The target is the ATPase subunit of an ABC-type nitrate/sulfonate/bicarbonate transport system from Actinomycetes, or possibly one domain of it. The site is a beta strand with helices and loops on either side.

The target sequence is: MLEIHDLRKVYESPGRRVEAIGSITLSVRAGELVCVVGPSGCGKTTLLRCVADSLRAVGLSDAADAHPWQLSGGMQQRVAIARAVAYEPQVLLMDEPFAAVDAQTRADLEDLILRLWRNFEITTLFVTHDIDEAVYLGRRVVVLSSSPTTVMEDLKIDLPAERDQLTTRSLPRFGELRGHVYRQIQRARGHSEDR

The starting design, an 84-residue minibinder, is: MSSPKLIMVIRKGTSAEKIEGFLIALLAAYSFARAIKDIEELKKDGDDDDDDDDEKKLKKAYEKALDELMDAIDDDDNIEPYMF

Predicted complex (target, then binder):
Amino acid sequence: MLEIHDLRKVYESPGRRVEAIGSITLSVRAGELVCVVGPSGCGKTTLLRCVADSLRAVGLSDAADAHPWQLSGGMQQRVAIARAVAYEPQVLLMDEPFAAVDAQTRADLEDLILRLWRNFEITTLFVTHDIDEAVYLGRRVVVLSSSPTTVMEDLKIDLPAERDQLTTRSLPRFGELRGHVYRQIQRARGHSEDR
Amino acid sequence: MSSPKLIMVIRKGTSAEKIEGFLIALLAAYSFARAIKDIEELKKDGDDDDDDDDEKKLKKAYEKALDELMDAIDDDDNIEPYMF
Repeated sequence: MLEIHDLRKVYESPGRRVEAIGSITLSVRAGELVCVVGPSGCGKTTLLRCVADSLRAVGLSDAADAHPWQLSGGMQQRVAIARAVAYEPQVLLMDEPFAAVDAQTRADLEDLILRLWRNFEITTLFVTHDIDEAVYLGRRVVVLSSSPTTVMEDLKIDLPAERDQLTTRSLPRFGELRGHVYRQIQRARGHSEDR
Repeated sequence: MSSPKLIMVIRKGTSAEKIEGFLIALLAAYSFARAIKDIEELKKDGDDDDDDDDEKKLKKAYEKALDELMDAIDDDDNIEPYMF
């Protein structure tokens, strides 16, 4: 299980202080596929980097007795990866991996991710700006605010477990979920009708 | 609940070709590892002979998938593994 509690991030430079992440609390259960969306320029990449750094720190703490010589050759690394793939839990973190990919190739790669996730229950956090992609892939869609970034909503996606590019995207429920997420992102930008 | 033993990060800007190669290699490695484990479980029941040839073929396929996975990870620093 991945637990994020009260994550904050501030960037500083001479004469300037930017609070990129205000406060984020988020949990991801083992085997979940969670998509993260938000307004352009919000802390999506920053969140993913902070998550990676936290996981690295916890992993290093758990391996306190590890000796540096055990990290020396590509063969040792290969054995470690082989053991992890065969027997141990993994986490995939993806930062807008399909941003510059054409629609047909993107659909194929999305279905590869779903096949991997469905068959092997890999814990996955997927950051994207594409609302349709997030609703198609995610079992949960987390909507982030503008900076200082917080979690506006953690939405469960109740689409059929077996996703299909044609039938799932044609469901009325898909359109409802997409519209809901779109409106939440617009409100996060501060352009909502209820200023 | 166990801590993850492998964390893989696909950074922004990684090419589609590299991502596809990585995902295919990962899926293949998982699939072949699962198939080998299933054959080993069937051997406990005293099943015979033809399984040995199939198991050898699967082990070769698994090793090839791992080679491809390692190549995808080593090819640049856009896919970052962390092992524990």

Every structure and effect described here is computed, and no binding has been measured.

The binder's first strand pairs with the target's strand at V91, L93 and D95. Its first helix lies along target L109 to F120, its second meets target R78 to A82, and its closing strand reaches target R56. Each round edits the incumbent, the best design so far, and every replacement is in the binder.

What does Y30->F/F84->L do? The ranking hardly moves. Without its hydroxyl, position 30 in the first helix loses a hydrogen bond to target Q90 but keeps its packing, while the terminal leucine lets go of target R56, G59 and L60. Neither set of lost contacts looks essential.

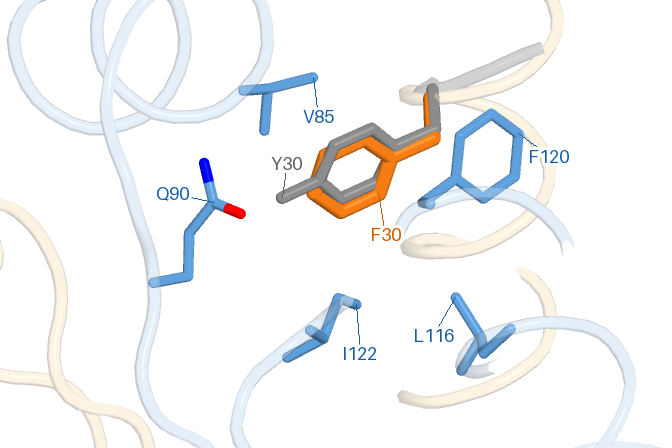
Y30->F is shown with target Q90 and F120, the old side chain gray, the new orange and the target's residues blue. Here and below, any dashes link polar atoms that lie close in one sampled model; a bond that most other predictions lack is treated as absent in the text.

How does E63->F/F84->P fare? It ranks worse. In the second helix, phenylalanine rests against target R78 but cannot replace glutamate's salt bridge, and the proline only grazes target G59 and A63. Either loss could be responsible.

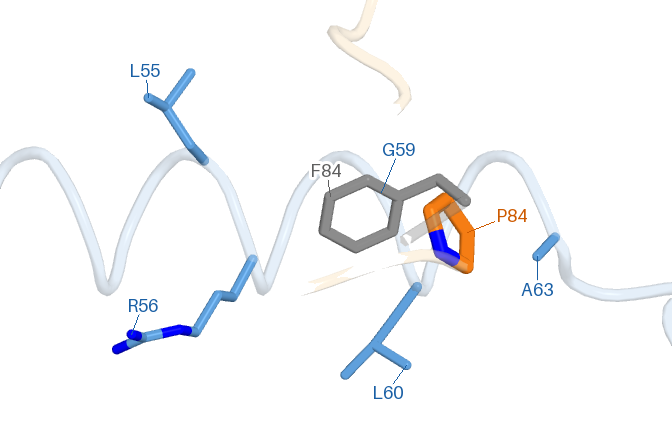
F84->P is shown with target R56, G59 and A63.

And L27->F/F84->I? The predicted effect is neutral. The ring in the first helix adds target R115 to its neighbours L116 and F120, while the isoleucine keeps only target G59. A gain may offset a loss, or both may matter little.

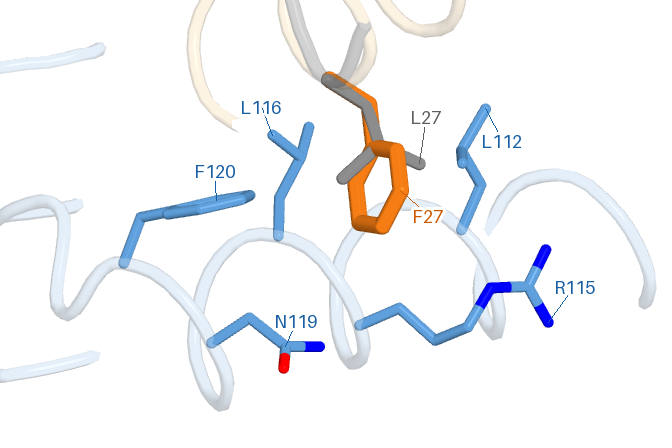
L27->F appears beside target R115, L116 and F120.

What follows from K12->H/E20->L? The predicted effect is negative. Histidine, in the loop after the first strand, makes a backbone hydrogen bond to target D95 but gives up the salt bridge to target E96. Position 20 still touches target L109, so the lost charge pair is a plausible cause.

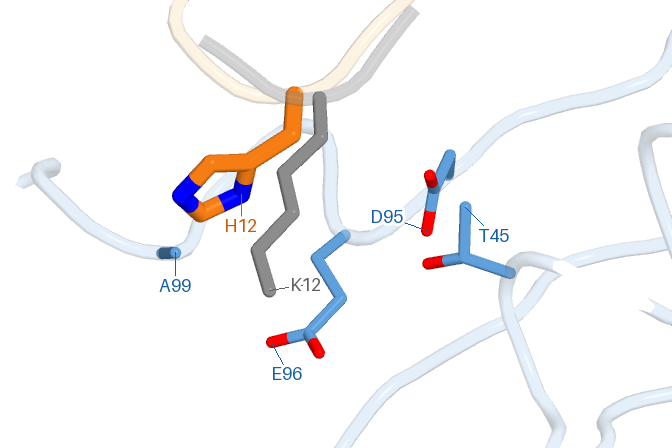
K12->H is drawn with target D95 and E96.

Where does I10->L/Y30->R land? About level with the incumbent. Leucine preserves the strand pairing and the contact with target M94. Arginine, with its long stem and polar tip, mimics tyrosine by lying against target F120 and hydrogen bonding to target Q90.

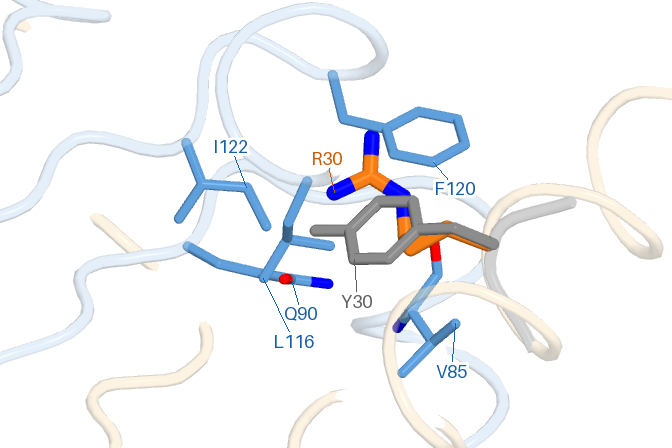
Y30->R is shown with target V85, Q90 and F120.

What about L23->Y/L69->F, one replacement in each helix? The design ranks far worse. Tyrosine reaches further, to target M94, F98 and L116, and phenylalanine meets target I81, but binder L6 loses target I81 and binder F22 loses target L92. The larger rings may crowd out existing packing.

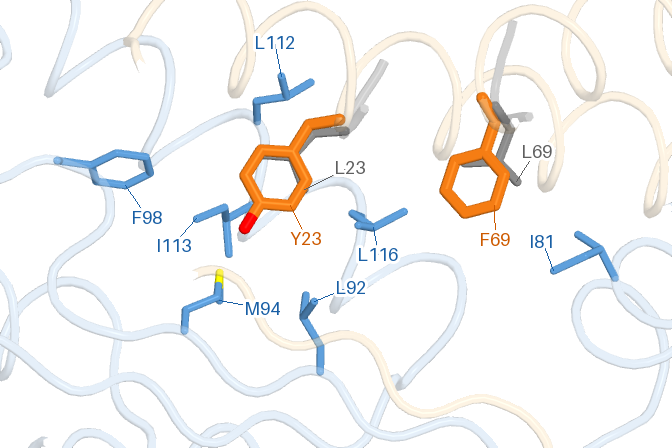
L23->Y/L69->F appears among target I81, M94, F98 and L112.

How does the first strand take L6->I/I10->R? The predicted effect is strongly negative. The binder shifts, and both positions lose their backbone hydrogen bonds to the target's strand. Arginine leaves hydrophobic target M94 and ends up near target R49, a like charge. The broken pairing probably explains the fall, whichever replacement triggers it.

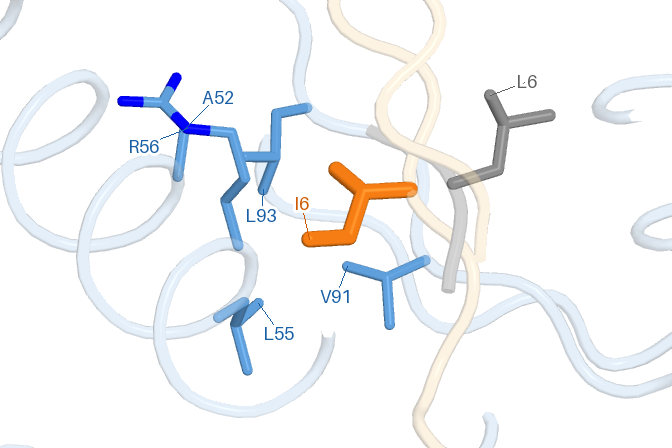
L6->I is shown with target L55, V91 and L93, the old binder laid onto the new pose.

What comes of I19->L/I73->K? It ranks worse. Leucine in the first helix adds target F98 to its contact with target P97, and position 73 stays at the fringe. These contacts do not explain the drop, though packing against target R78, L92 and D95 thins elsewhere.

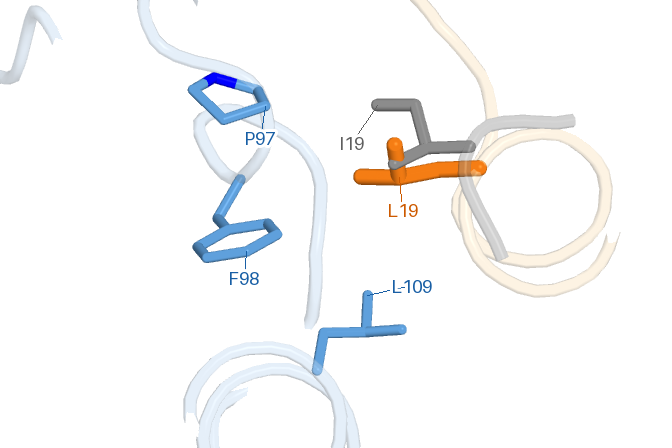
I19->L is drawn with target P97, F98 and L109.

Does E20->R/R34->Y change the ranking? Not appreciably. Position 20 stays on target L109, and tyrosine, further along the same helix, keeps target F120 while dropping a hydrogen bond to the backbone of target N119. That bond seems dispensable here.

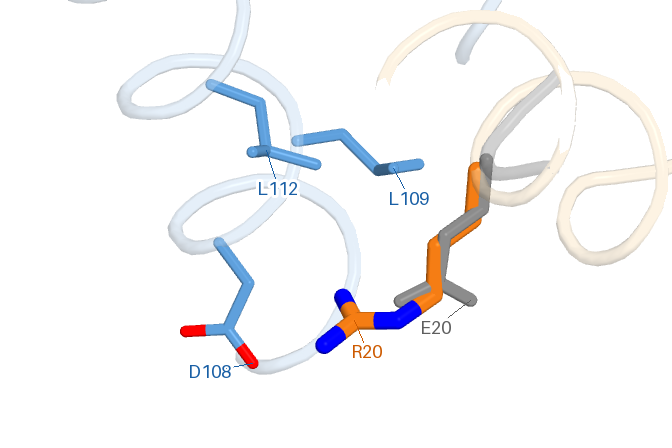
E20->R appears beside target D108, L109 and L112.

What happens with L6->F/L23->I? The predicted effect is negative. Position 6 still meets target I81, A84 and Q90, and position 23 still meets target L112 and I113. The contacts offer no clear cause; side-chain shape may matter as well as hydrophobicity.

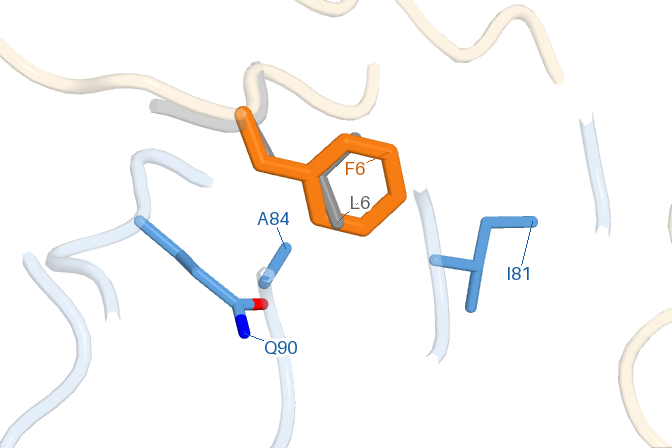
L6->F is shown with target I81, A84 and Q90.

How does M8->K/Y62->I compare? It ranks far worse. Lysine keeps the strand pairing but puts a charged side chain against hydrophobic target L92, which is likely to be costly. In the second helix, isoleucine also forfeits tyrosine's hydrogen bond to the backbone of target A82.

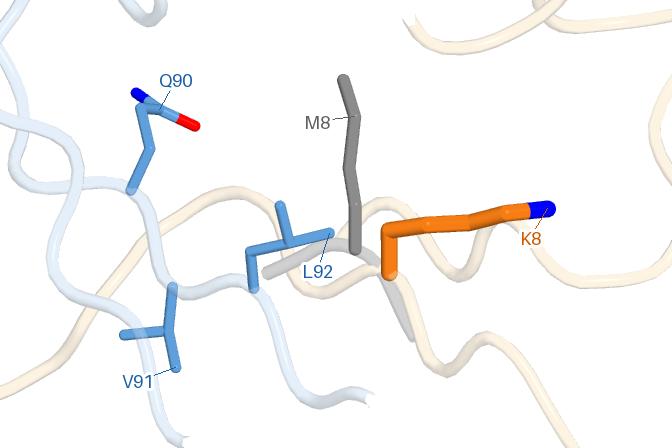
M8->K is drawn with target Q90, V91 and L92.

And M8->L/Y30->N? This ranks better and becomes the incumbent, so both replacements carry forward. Leucine holds the backbone bonds to target V91 and L93. Asparagine keeps the hydrogen bond to target Q90 and contact with target F120, but releases target V85 and I122. No added contact accounts for the gain; perhaps the more compact side chains fit more easily.

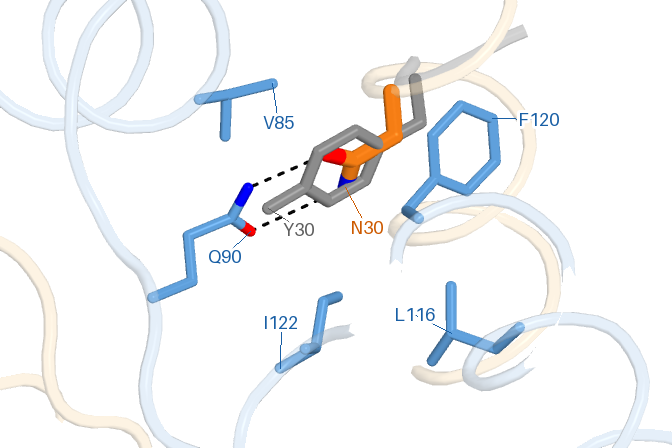
Y30->N appears with target V85, Q90, F120 and I122.

What does L66->Y/F84->D bring? A strongly negative predicted effect. Tyrosine in the second helix gains target I81 and a hydrogen bond to the backbone of target R78, yet aspartate retains only target G59, and binder P4 and K5 lose packing. Bulk at 66, charge at 84 or both may unsettle the fit.

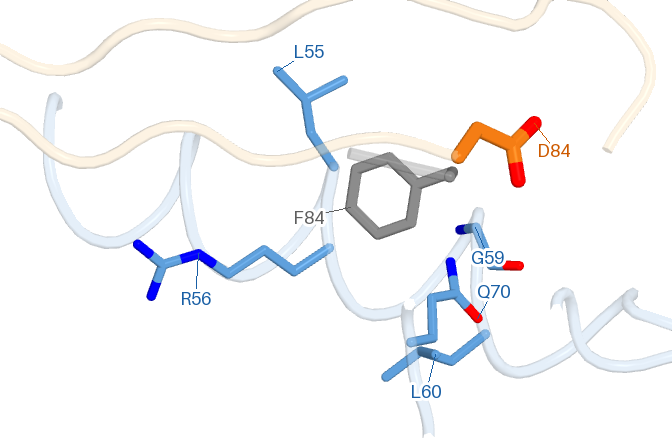
F84->D is shown with target R56, G59 and L60.

Where does Y62->L/Y82->F leave the design? It ranks about the same, and the incumbent stays. Leucine loses target A82, while position 82 in the closing strand remains against target R56. Since Y62 can go here without evident cost, suspicion for the earlier M8->K/Y62->I result leans toward the lysine.

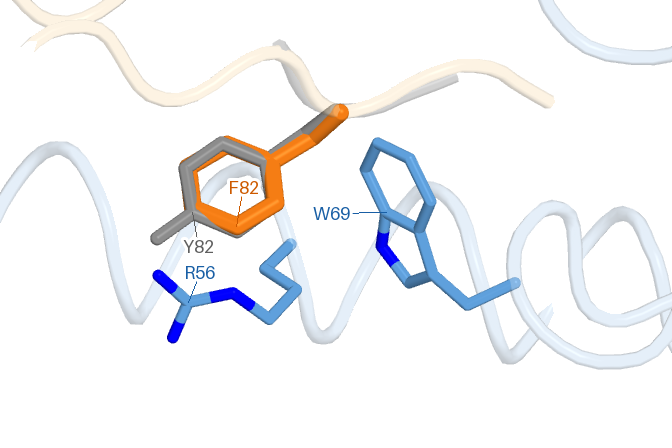
Y82->F is drawn with target R56 and W69.

What of P4->M/L6->R? It ranks far worse. Methionine in the opening loop abandons target L55 and V91. Arginine keeps the backbone bond to target V91 but loses the one to target P89, along with packing against target A84 and Q90. A long, charged side chain seems poorly suited to this largely nonpolar spot.

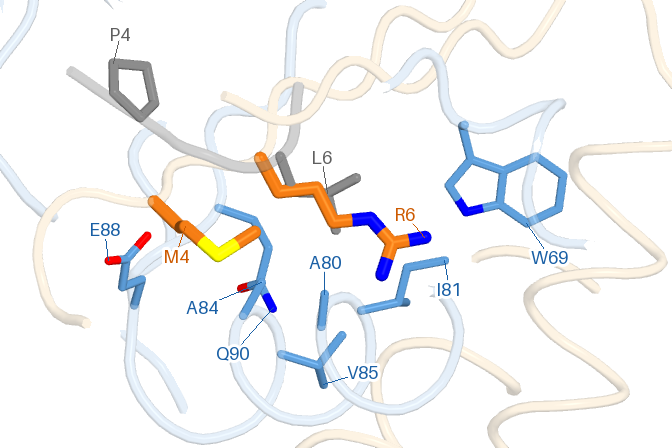
P4->M/L6->R appears among target I81, A84, E88 and Q90.

How does K37->D/L66->Y turn out? The predicted effect is negative. Aspartate in the first helix loses lysine's hydrogen bond to the backbone of target A86. Tyrosine again bonds to the backbone of target R78, while binder E63 loses its salt bridge there. Both rounds with Y66 decline, which casts doubt on it without isolating it.

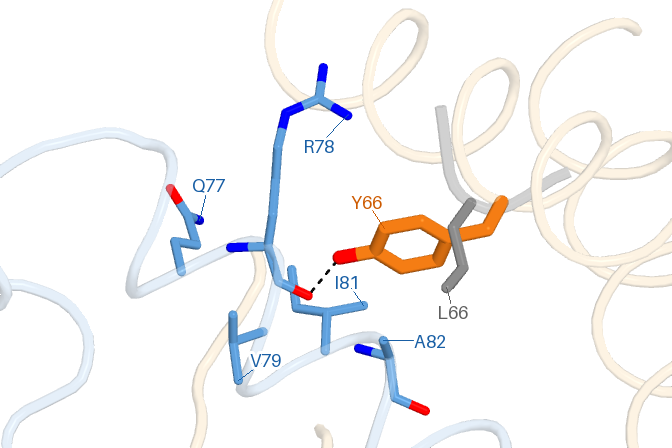
L66->Y is shown with target R78, I81 and A82.

What does S3->T/L27->E do? The ranking is essentially unchanged. Threonine keeps the hydrogen bond to target D62 and adds contact with target V58. Glutamate gives up target F120 but forms a salt bridge with target R115, which may make its charge tolerable.

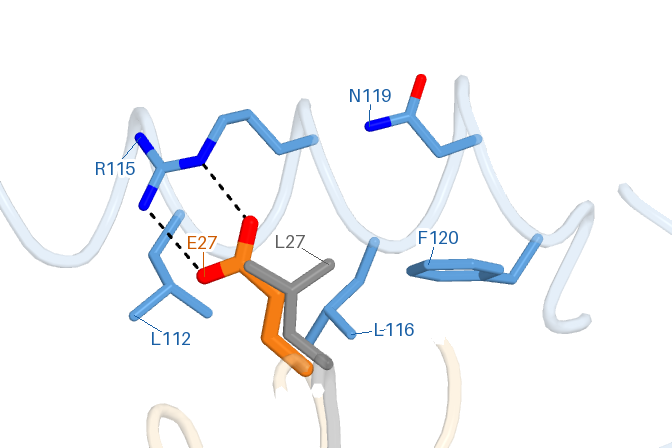
L27->E is drawn with target L112, R115 and L116.

And E20->K/Y82->F? The predicted effect is positive, and this design becomes the incumbent. Lysine stays against target L109, while phenylalanine now reaches target A52 and L55 as well as R56. Binder L6 regains target I81, and binder L8 and L26 meet target L92, although P4 and K5 lose contacts. Better hydrophobic packing may explain the gain, but Y82->F also appears in a neutral round, so the credit belongs to the pair.

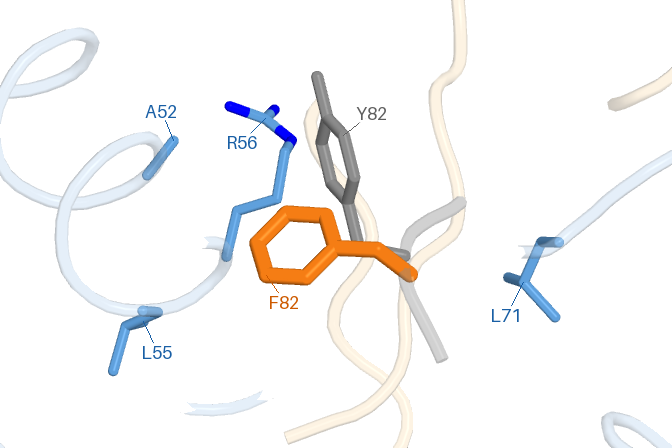
Y82->F appears with target A52, L55, R56 and L71.

The best design overall carries M8->L/E20->K/Y30->N/Y82->F. It ranks far better than the start, and its interface is predicted with confidence.

Its sequence is: MSSPKLILVIRKGTSAEKIKGFLIALLAANSFARAIKDIEELKKDGDDDDDDDDEKKLKKAYEKALDELMDAIDDDDNIEPFMF

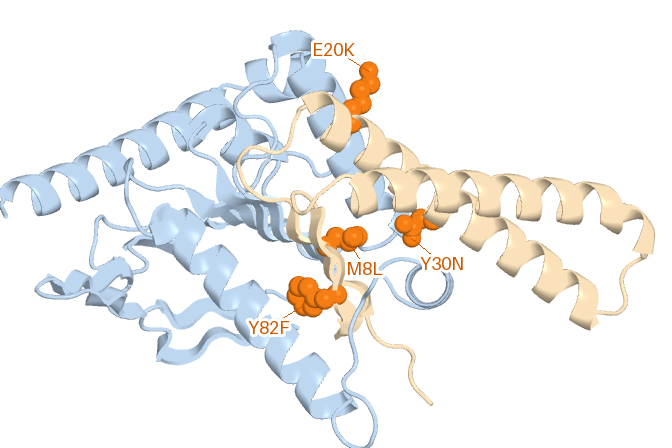
The whole final complex is shown with the target pale blue, the binder pale orange and the side chains that differ from the start as orange spheres.

What, then, does this target want? Because replacements come in pairs, preferences at single positions are inferences. The predictions favor a binder strand paired with target V91 to D95, carrying leucine at 6 and 8 and isoleucine or leucine at 10. Every round that puts a positive charge at one of these positions ranks far worse, and even isoleucine or phenylalanine at 6 accompanies a decline.

Around that strand, they favor aliphatic side chains of moderate size: binder L23 against target F98, L112 and I113, and binder L66 against target A82. Tyrosine at either is best avoided, despite its extra contacts. They also favor keeping the salt bridges from binder K12 to target E96 and from binder E63 and D67 to target R78.

The best-ranked combination has a small polar asparagine at 30 facing target Q90, lysine at 20 beside target L109, and phenylalanine at 82 against target A52, L55 and R56. Binder positions 27 and 30 accept varied chemistry, while at 84 the predictions favor phenylalanine, leucine or isoleucine over proline or aspartate.